Side-chain edits in a minibinder against DNA polymerase III subunit chi

The starting design was a 65-residue helical minibinder that sat with its second, third and fourth helices against a loop of bacterial DNA polymerase III subunit chi and the helices nearby. Every structure and binding effect described here was predicted by computation, not measured.

Target sequence: MPPKVNFYVLSSQSEQGRQAFACKLAEKAFRLGFKTYILTKSMQQAQQMNRLLWTFRSSSFVPHEIYQDILPGTANAVIIGTRQAPPPWQHTLINLSEHCPEDISQSEQIFELLDNDETQKQAGRKRYRHYQTLGITPNTHKM

Starting binder sequence: DKEEEMYEFVKRLFEEYGNKLPKAIKEVKEKYKDEKDLKIVFAFMIEIAKELGYTPKDFYNEEEN

Structure prediction before any mutation:
Amino acid sequence: MPPKVNFYVLSSQSEQGRQAFACKLAEKAFRLGFKTYILTKSMQQAQQMNRLLWTFRSSSFVPHEIYQDILPGTANAVIIGTRQAPPPWQHTLINLSEHCPEDISQSEQIFELLDNDETQKQAGRKRYRHYQTLGITPNTHKM
Amino acid sequence: DKEEEMYEFVKRLFEEYGNKLPKAIKEVKEKYKDEKDLKIVFAFMIEIAKELGYTPKDFYNEEEN
Repeated sequence: MPPKVNFYVLSSQSEQGRQAFACKLAEKAFRLGFKTYILTKSMQQAQQMNRLLWTFRSSSFVPHEIYQDILPGTANAVIIGTRQAPPPWQHTLINLSEHCPEDISQSEQIFELLDNDETQKQAGRKRYRHYQTLGITPNTHKM
Repeated sequence: DKEEEMYEFVKRLFEEYGNKLPKAIKEVKEKYKDEKDLKIVFAFMIEIAKELGYTPKDFYNEEEN
């Protein structure tokens, strides 16, 4: 069964808005017991997300680590990377990068995060069309 | 042993707060600012929560008993 692909179009133009929303999605996915991978465009963005997941809310509990080709020892920890998600962590993909995830064969849901920045919107339109070529009709949510 | 001290600290937090885990989480984040330490402490929190029968959703319980 193909994954559910949800595009979220945020009203802000700042990267902080997308990153904050990604933290909230990751927290919910962890609370529900879903193995979650945050796909970032660069190691710099991965490090930014790694730091933000500790601090975005004072009482948040989102065990996480940067993925370095070794699955986390902590059950259901969120992992963050720039490369394809390992199959056991493909259930929930949160995409902050500019490209579609390479391997979605084990995915149940994909969150595609866009903001009001024109570069992000153009990259998002390309990703939307790519999903369509895969036979997937994404849902779009304007925030 | 630094890790043993962290484990005992987490155990005390569960003894003090019980299922009021958001309060325990806040205290952990006040005490530990180094990412390496936070990773270790969060792993201990998951381990001890399992031993006590808590689930991930208990970490977000709005009602404090």

At the centre of the site was the target's F61, surrounded by binder residues I25, F42, M45, I46 and F59. A second aromatic, the target's W54, lay against E35, L38, K39 and F42 of binder helix 3. From helix 2, K26 rested on the target's S59, and K29 hydrogen-bonded into the loop. From helix 4, Y60 lay across the target's E27 and R31.

The K29H, F42L variant was one to drop, predicted to bind far worse than the start. K29 had hydrogen-bonded to the target's S60 and to the backbone at W54, R57 and S60, while F42 had bridged the target's W54, F61 and P63. Histidine lacks lysine's reach and leucine covers less surface than phenylalanine, so either edit could have been responsible. The variant could not be placed reliably on the target.

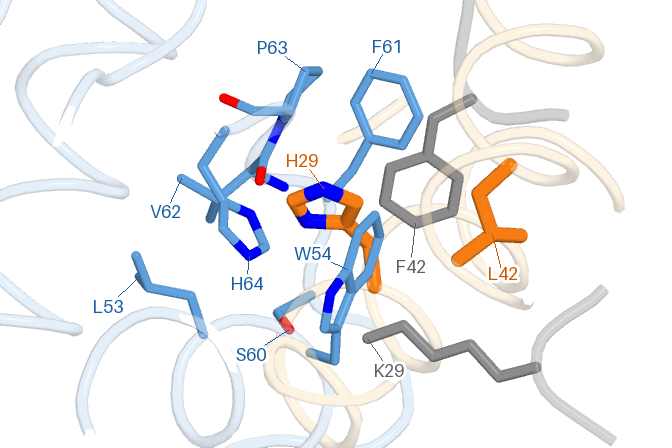
K29H and F42L laid onto the earlier design's pose, with old side chains gray, new ones orange and target residues, including W54, S60, F61 and P63, blue. In every panel, a dashed line is a polar contact in that particular model; the text counts only contacts that most of the models share.

The A43L, Y60S variant's predicted affinity decreased relative to the start. A43, on binder helix 3, had only grazed the target's T74, whereas Y60 had both covered E27 and R31 and hydrogen-bonded to the backbone of the target's F61. Serine is probably too short for those jobs, but the binding mode was uncertain and the added bulk at 43 may have contributed.

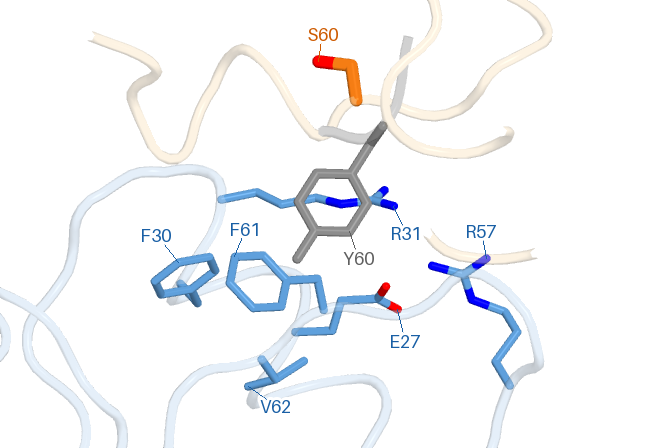
Y60S beside target residues E27, F30, R31 and F61.

The expected effect of F59V was weaker binding than the start. The helix 4 phenylalanine had leaned on the target's F61. No dependable complex emerged for the variant, though a short, branched valine would plausibly leave a gap beside that ring.

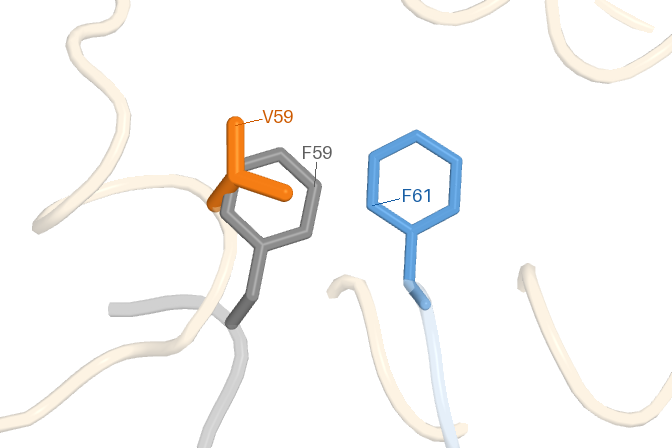
F59V beside the target's F61.

The E47L variant was set aside, modelled as binding worse than the start. E47, on binder helix 3, had made no lasting contact with the target, and the variant's placement was unresolved, so the contacts do not explain the loss.

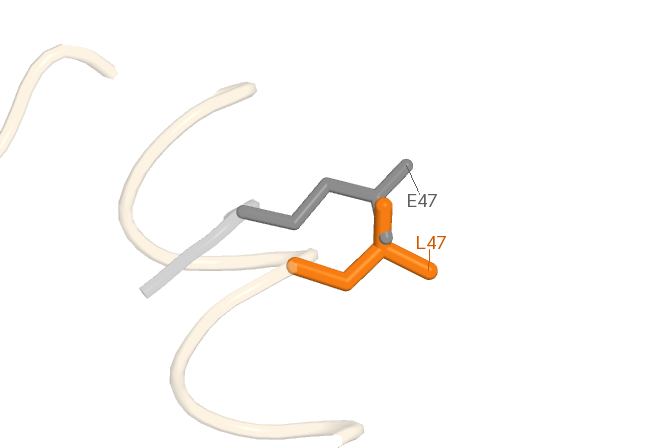
E47L, with no target residue close enough to be drawn.

With I25M and F42W, computed affinity fell below that of the start. The binder's I25 had fitted against the target's S59 and F61, and F42 among W54, F61 and P63. A larger indole may have crowded that space, or flexible methionine may have fitted less snugly. With paired edits and no trustworthy structure, the two possibilities cannot be separated.

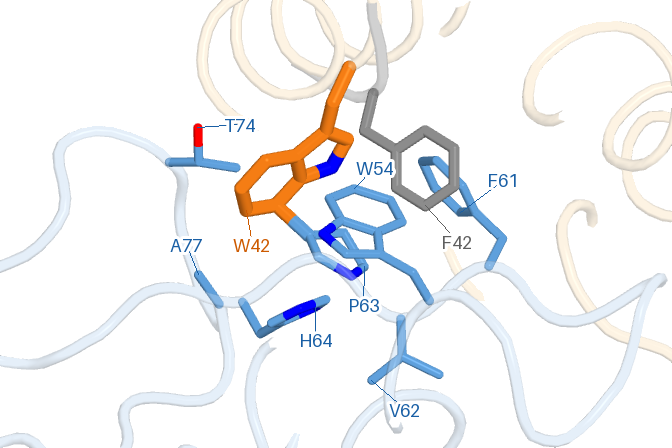
F42W among target residues including W54, F61, V62 and P63.

The predicted effect of K29R with E35D was much weaker binding than the start. Both edits preserved charge but changed shape. Arginine's flat guanidinium may not suit the backbone site that held the lysine's compact amine, and aspartate may fall short of the hydrogen bond that E35 had made to the target's N50. Both ideas are inferences, since the variant found no well-defined position.

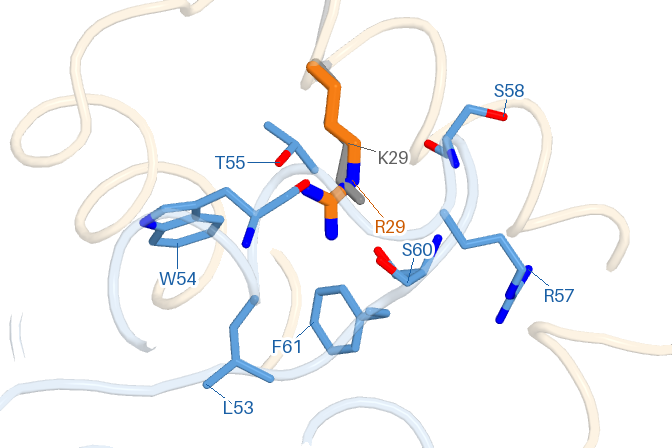
K29R laid onto the earlier design's pose, near target residues including W54, R57 and S60.

The P56L variant was a keeper, predicted to bind far better than the start. Proline, on binder helix 4, had only brushed the target's F30 and R31. Leucine settled against both and also reached F61, probably filling nonpolar space between the aromatic rings and the arginine's aliphatic stem. Elsewhere, the binder's M45 lost contact with the target's F61, and I46 with P63, apparently an affordable trade. This variant became the current lead.

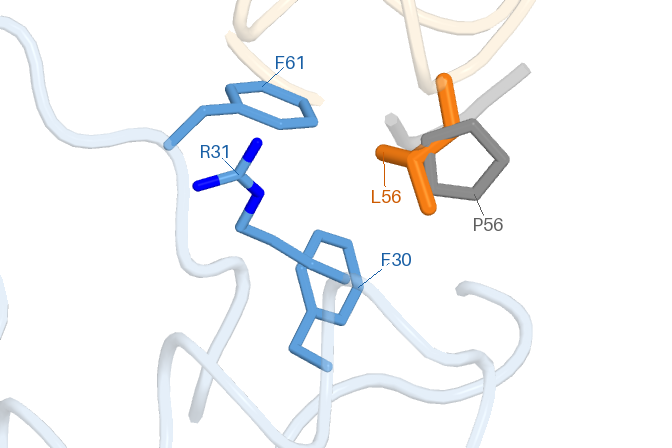
P56L beside target residues F30, R31 and F61.

When E3K was added, predicted affinity decreased from that of the current lead. Neither glutamate nor lysine at this position on binder helix 1 engaged the target consistently, so the contacts offer no reason for the result. The lead was unchanged.

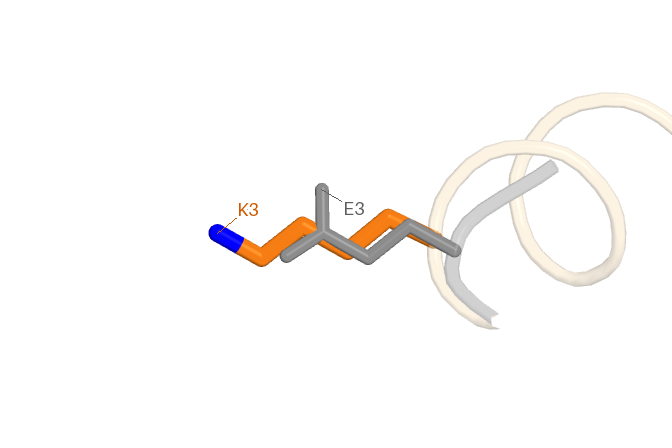
E3K, with no target residue near enough to appear.

The modelled effect of P22K was much weaker binding than the current lead. Proline, on binder helix 2, had lightly touched the target's S59, and lysine made fuller contact with it. The binder's K29 gained a hydrogen bond to the backbone of the target's S58, and M45 and I46 recovered their lost contacts, but Y60 stopped resting against the target's F61. That loss may have mattered, or proline may help shape the helix. The added contacts were a poor guide here.

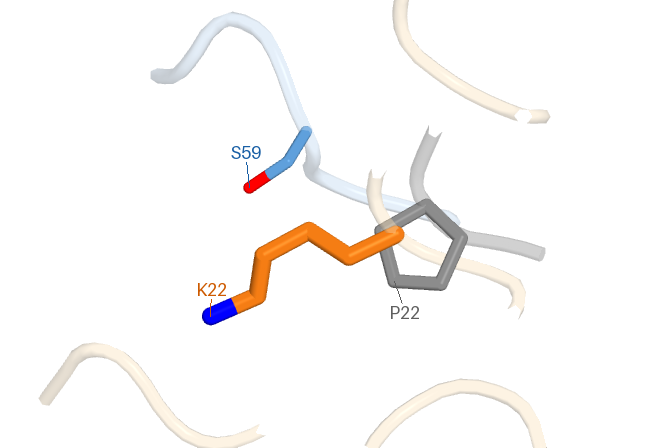
P22K beside the target's S59.

The E3K, F14M variant was kept, with far better predicted binding than the current lead. Neither helix 1 position held a contact with the target before or after. The gains lay elsewhere: the binder's F42 reached the target's V62, M45 returned to F61, and E62 hydrogen-bonded to S59. Since E3K alone had been unfavorable on the same background, the comparison points to F14M, at least in the company of K3. Methionine may have let the binder's helices settle differently. Both edits were carried forward with P56L as the current lead.

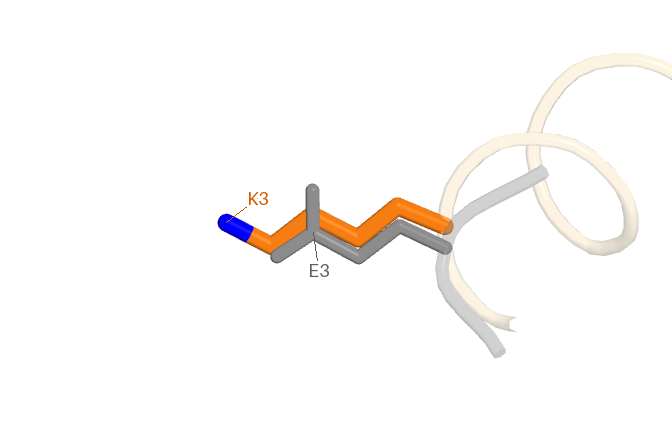
E3K in close-up, with no target residue within drawing range.

The M14F, P22L variant's computed affinity dropped sharply from that of the current lead. It restored the helix 1 phenylalanine and replaced the binder's proline next to the target's S59. A loss fits the earlier results at both positions, but the complex could not be modelled with confidence and neither edit can be singled out.

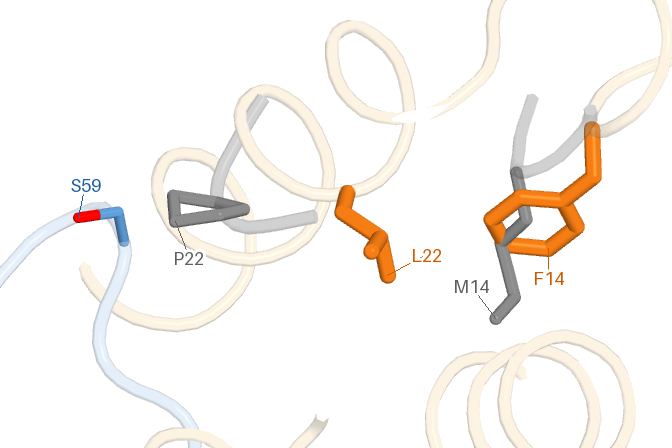
P22L and M14F laid onto the earlier design's pose, with the target's S59.

The expected effect of Y60E was much weaker binding. In the current lead, the binder's tyrosine lay against the target's E27, R31 and F61 and hydrogen-bonded to the F61 backbone. Glutamate kept only the contact with R31, and the binder's E62 also lost its links to the target's R57 and S59. A negative charge near R31 seems a poor substitute for a broad ring tipped with a hydroxyl.

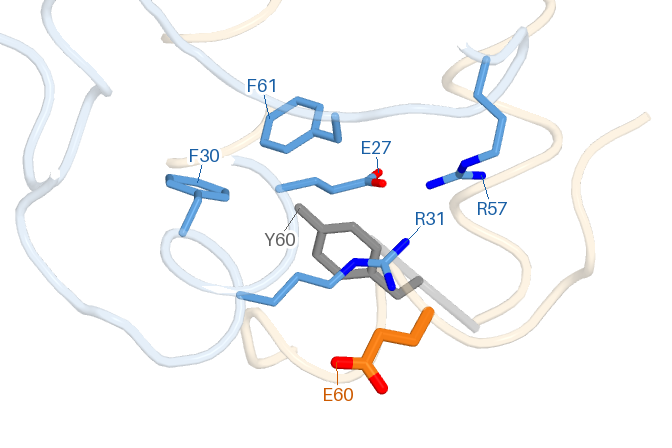
Y60E beside target residues E27, R31, R57 and F61.

The E62A variant was discarded, predicted to bind far worse than the current lead. From the loop after binder helix 4, E62 had formed a salt bridge with the target's R57 and a hydrogen bond to S59. Alanine could offer neither, and the binder's L56 also slipped off the target's R31. The carboxylate probably helped fasten this end of the binder.

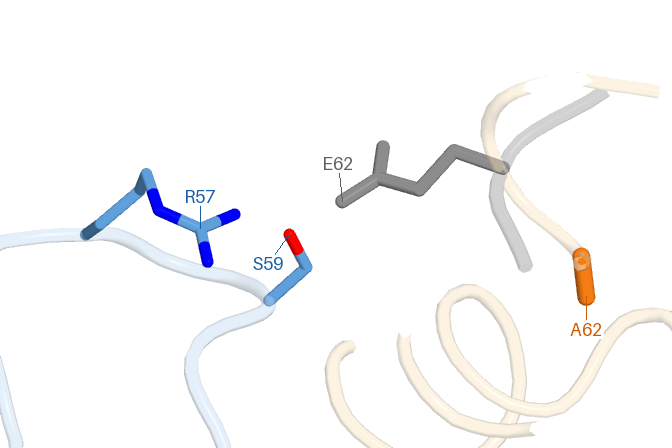
E62A beside target residues R57 and S59.

The L38E variant's modelled affinity decreased relative to the current lead. Like the leucine on binder helix 3, glutamate lay against the target's W54, and it added a hydrogen bond there. The surroundings shifted: the binder's K29 and V41 came onto W54 as E35 and K39 left it, K39 formed a salt bridge with the target's E65, and E62 lost its bridge to R57. The new polar contacts may not have repaid those losses and the cost of partly burying a charge.

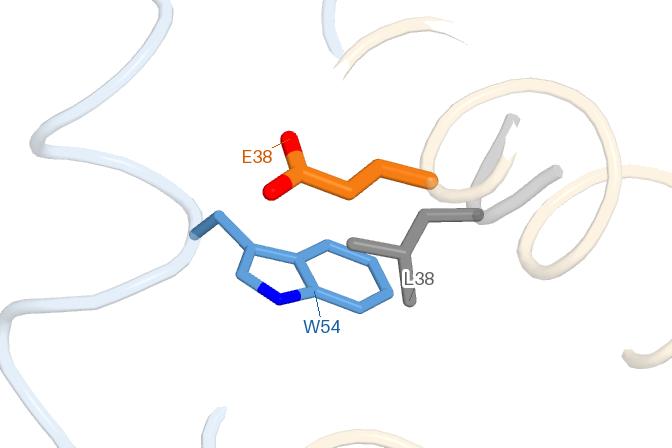
L38E beside the target's W54.

The computed effect of F59L was much weaker binding than the current lead. Leucine still touched the target's F61. The binder's K29 gained a hydrogen bond to the target's S58 backbone and Y60 reached F30, while L56 lost R31. Taken with F59V, this suggests that a smaller aliphatic side chain cannot replace the aromatic ring against F61.

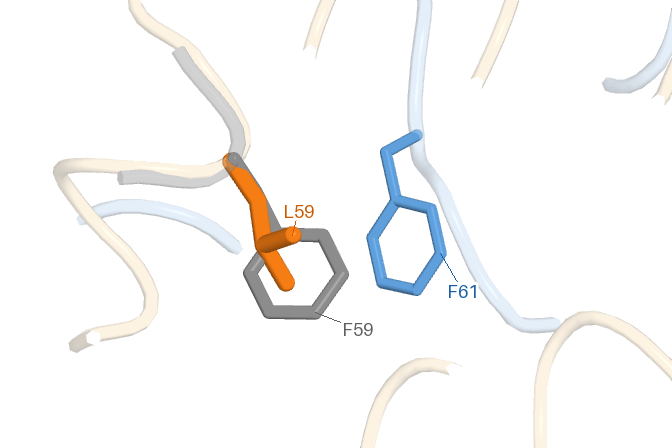
F59L beside the target's F61.

The E35V, Y60N variant was another to drop, with far worse predicted binding than the current lead. Valine gave up the glutamate's contacts with the target's N50 and W54, and instead hydrogen-bonded through its own backbone to R51. Asparagine retained only the contact with the target's R31. The binder's K29 and Y32 made new contacts around W54, but K39 left W54 and L56 left R31. The result agrees with the other replacements of Y60, although the share due to E35V is unknown.

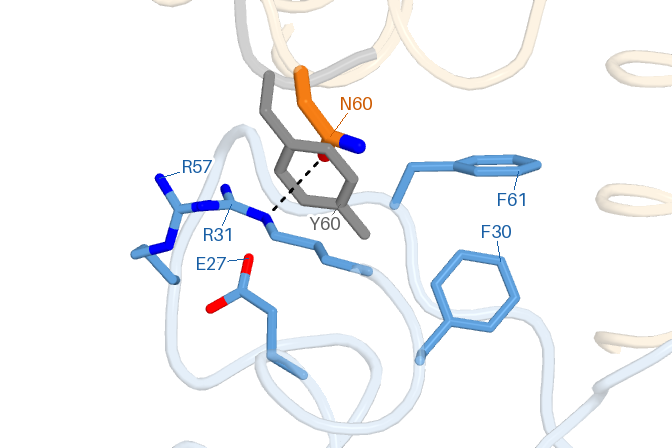
Y60N beside target residues E27, F30, R31 and F61.

With K29G, predicted affinity fell far below that of the current lead. Glycine removed the binder side chain that had hydrogen-bonded to the target's W54, R57 and S60, and no reliable binding mode remained. Here the position was edited alone, which supports reading the lysine as an anchor in the target loop.

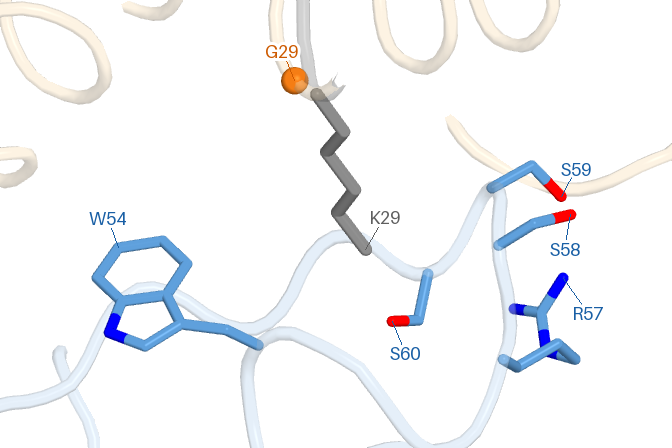
K29G laid onto the earlier design's pose, near target residues W54, R57, S58, S59 and S60.

The predicted effect of P22A was weaker binding than the current lead. Alanine skimmed the target's S59 much as proline had, while the binder's F42 lost its contact with the target's V62. Since small and large replacements both fared poorly, proline's value may lie in restraining the binder's backbone.

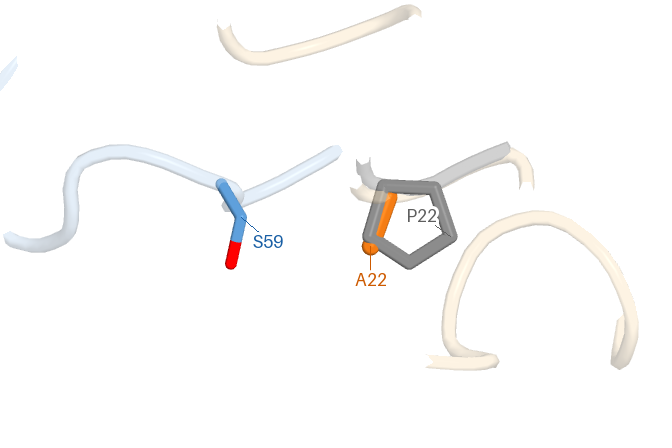
P22A beside the target's S59.

The best design overall carried E3K, F14M and P56L. It was predicted to bind far better than the start, with a confidently modelled interface.

Final binder sequence: DKKEEMYEFVKRLMEEYGNKLPKAIKEVKEKYKDEKDLKIVFAFMIEIAKELGYTLKDFYNEEEN

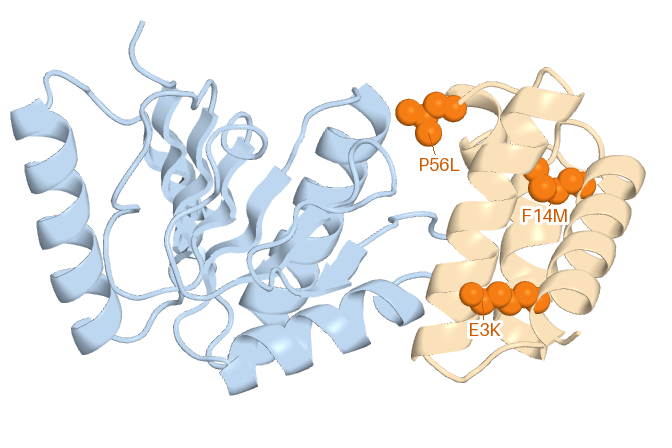
The whole final complex, with the target pale blue, the binder pale orange and the side chains that differ from the start as orange spheres.

For this target, the predictions favor a binder that wraps nonpolar side chains around F61 and W54. Binder residues I25, M45, I46 and an aromatic F59 enclosed the first, L38 lay against the second with E35 and K39, and F42 spanned both. Leucine at binder position 56 extended that surface to the target's F30 and R31. The favored polar groups were specific: lysine at 29 for the backbone around the target loop, tyrosine at 60 for both packing and a hydrogen bond to the F61 backbone, and glutamate at 62 for R57 and S59. E35 also bonded to the target's N50, though it was never edited alone.

The predictions also favor proline at binder position 22 and, alongside K3, methionine at 14, despite little or no direct contact. They argue against shrinking the aromatics at 59 and 60, putting a carboxylate at 38, or stripping away the charged side chains at 29 and 62, and against judging an edit only by the contacts it adds.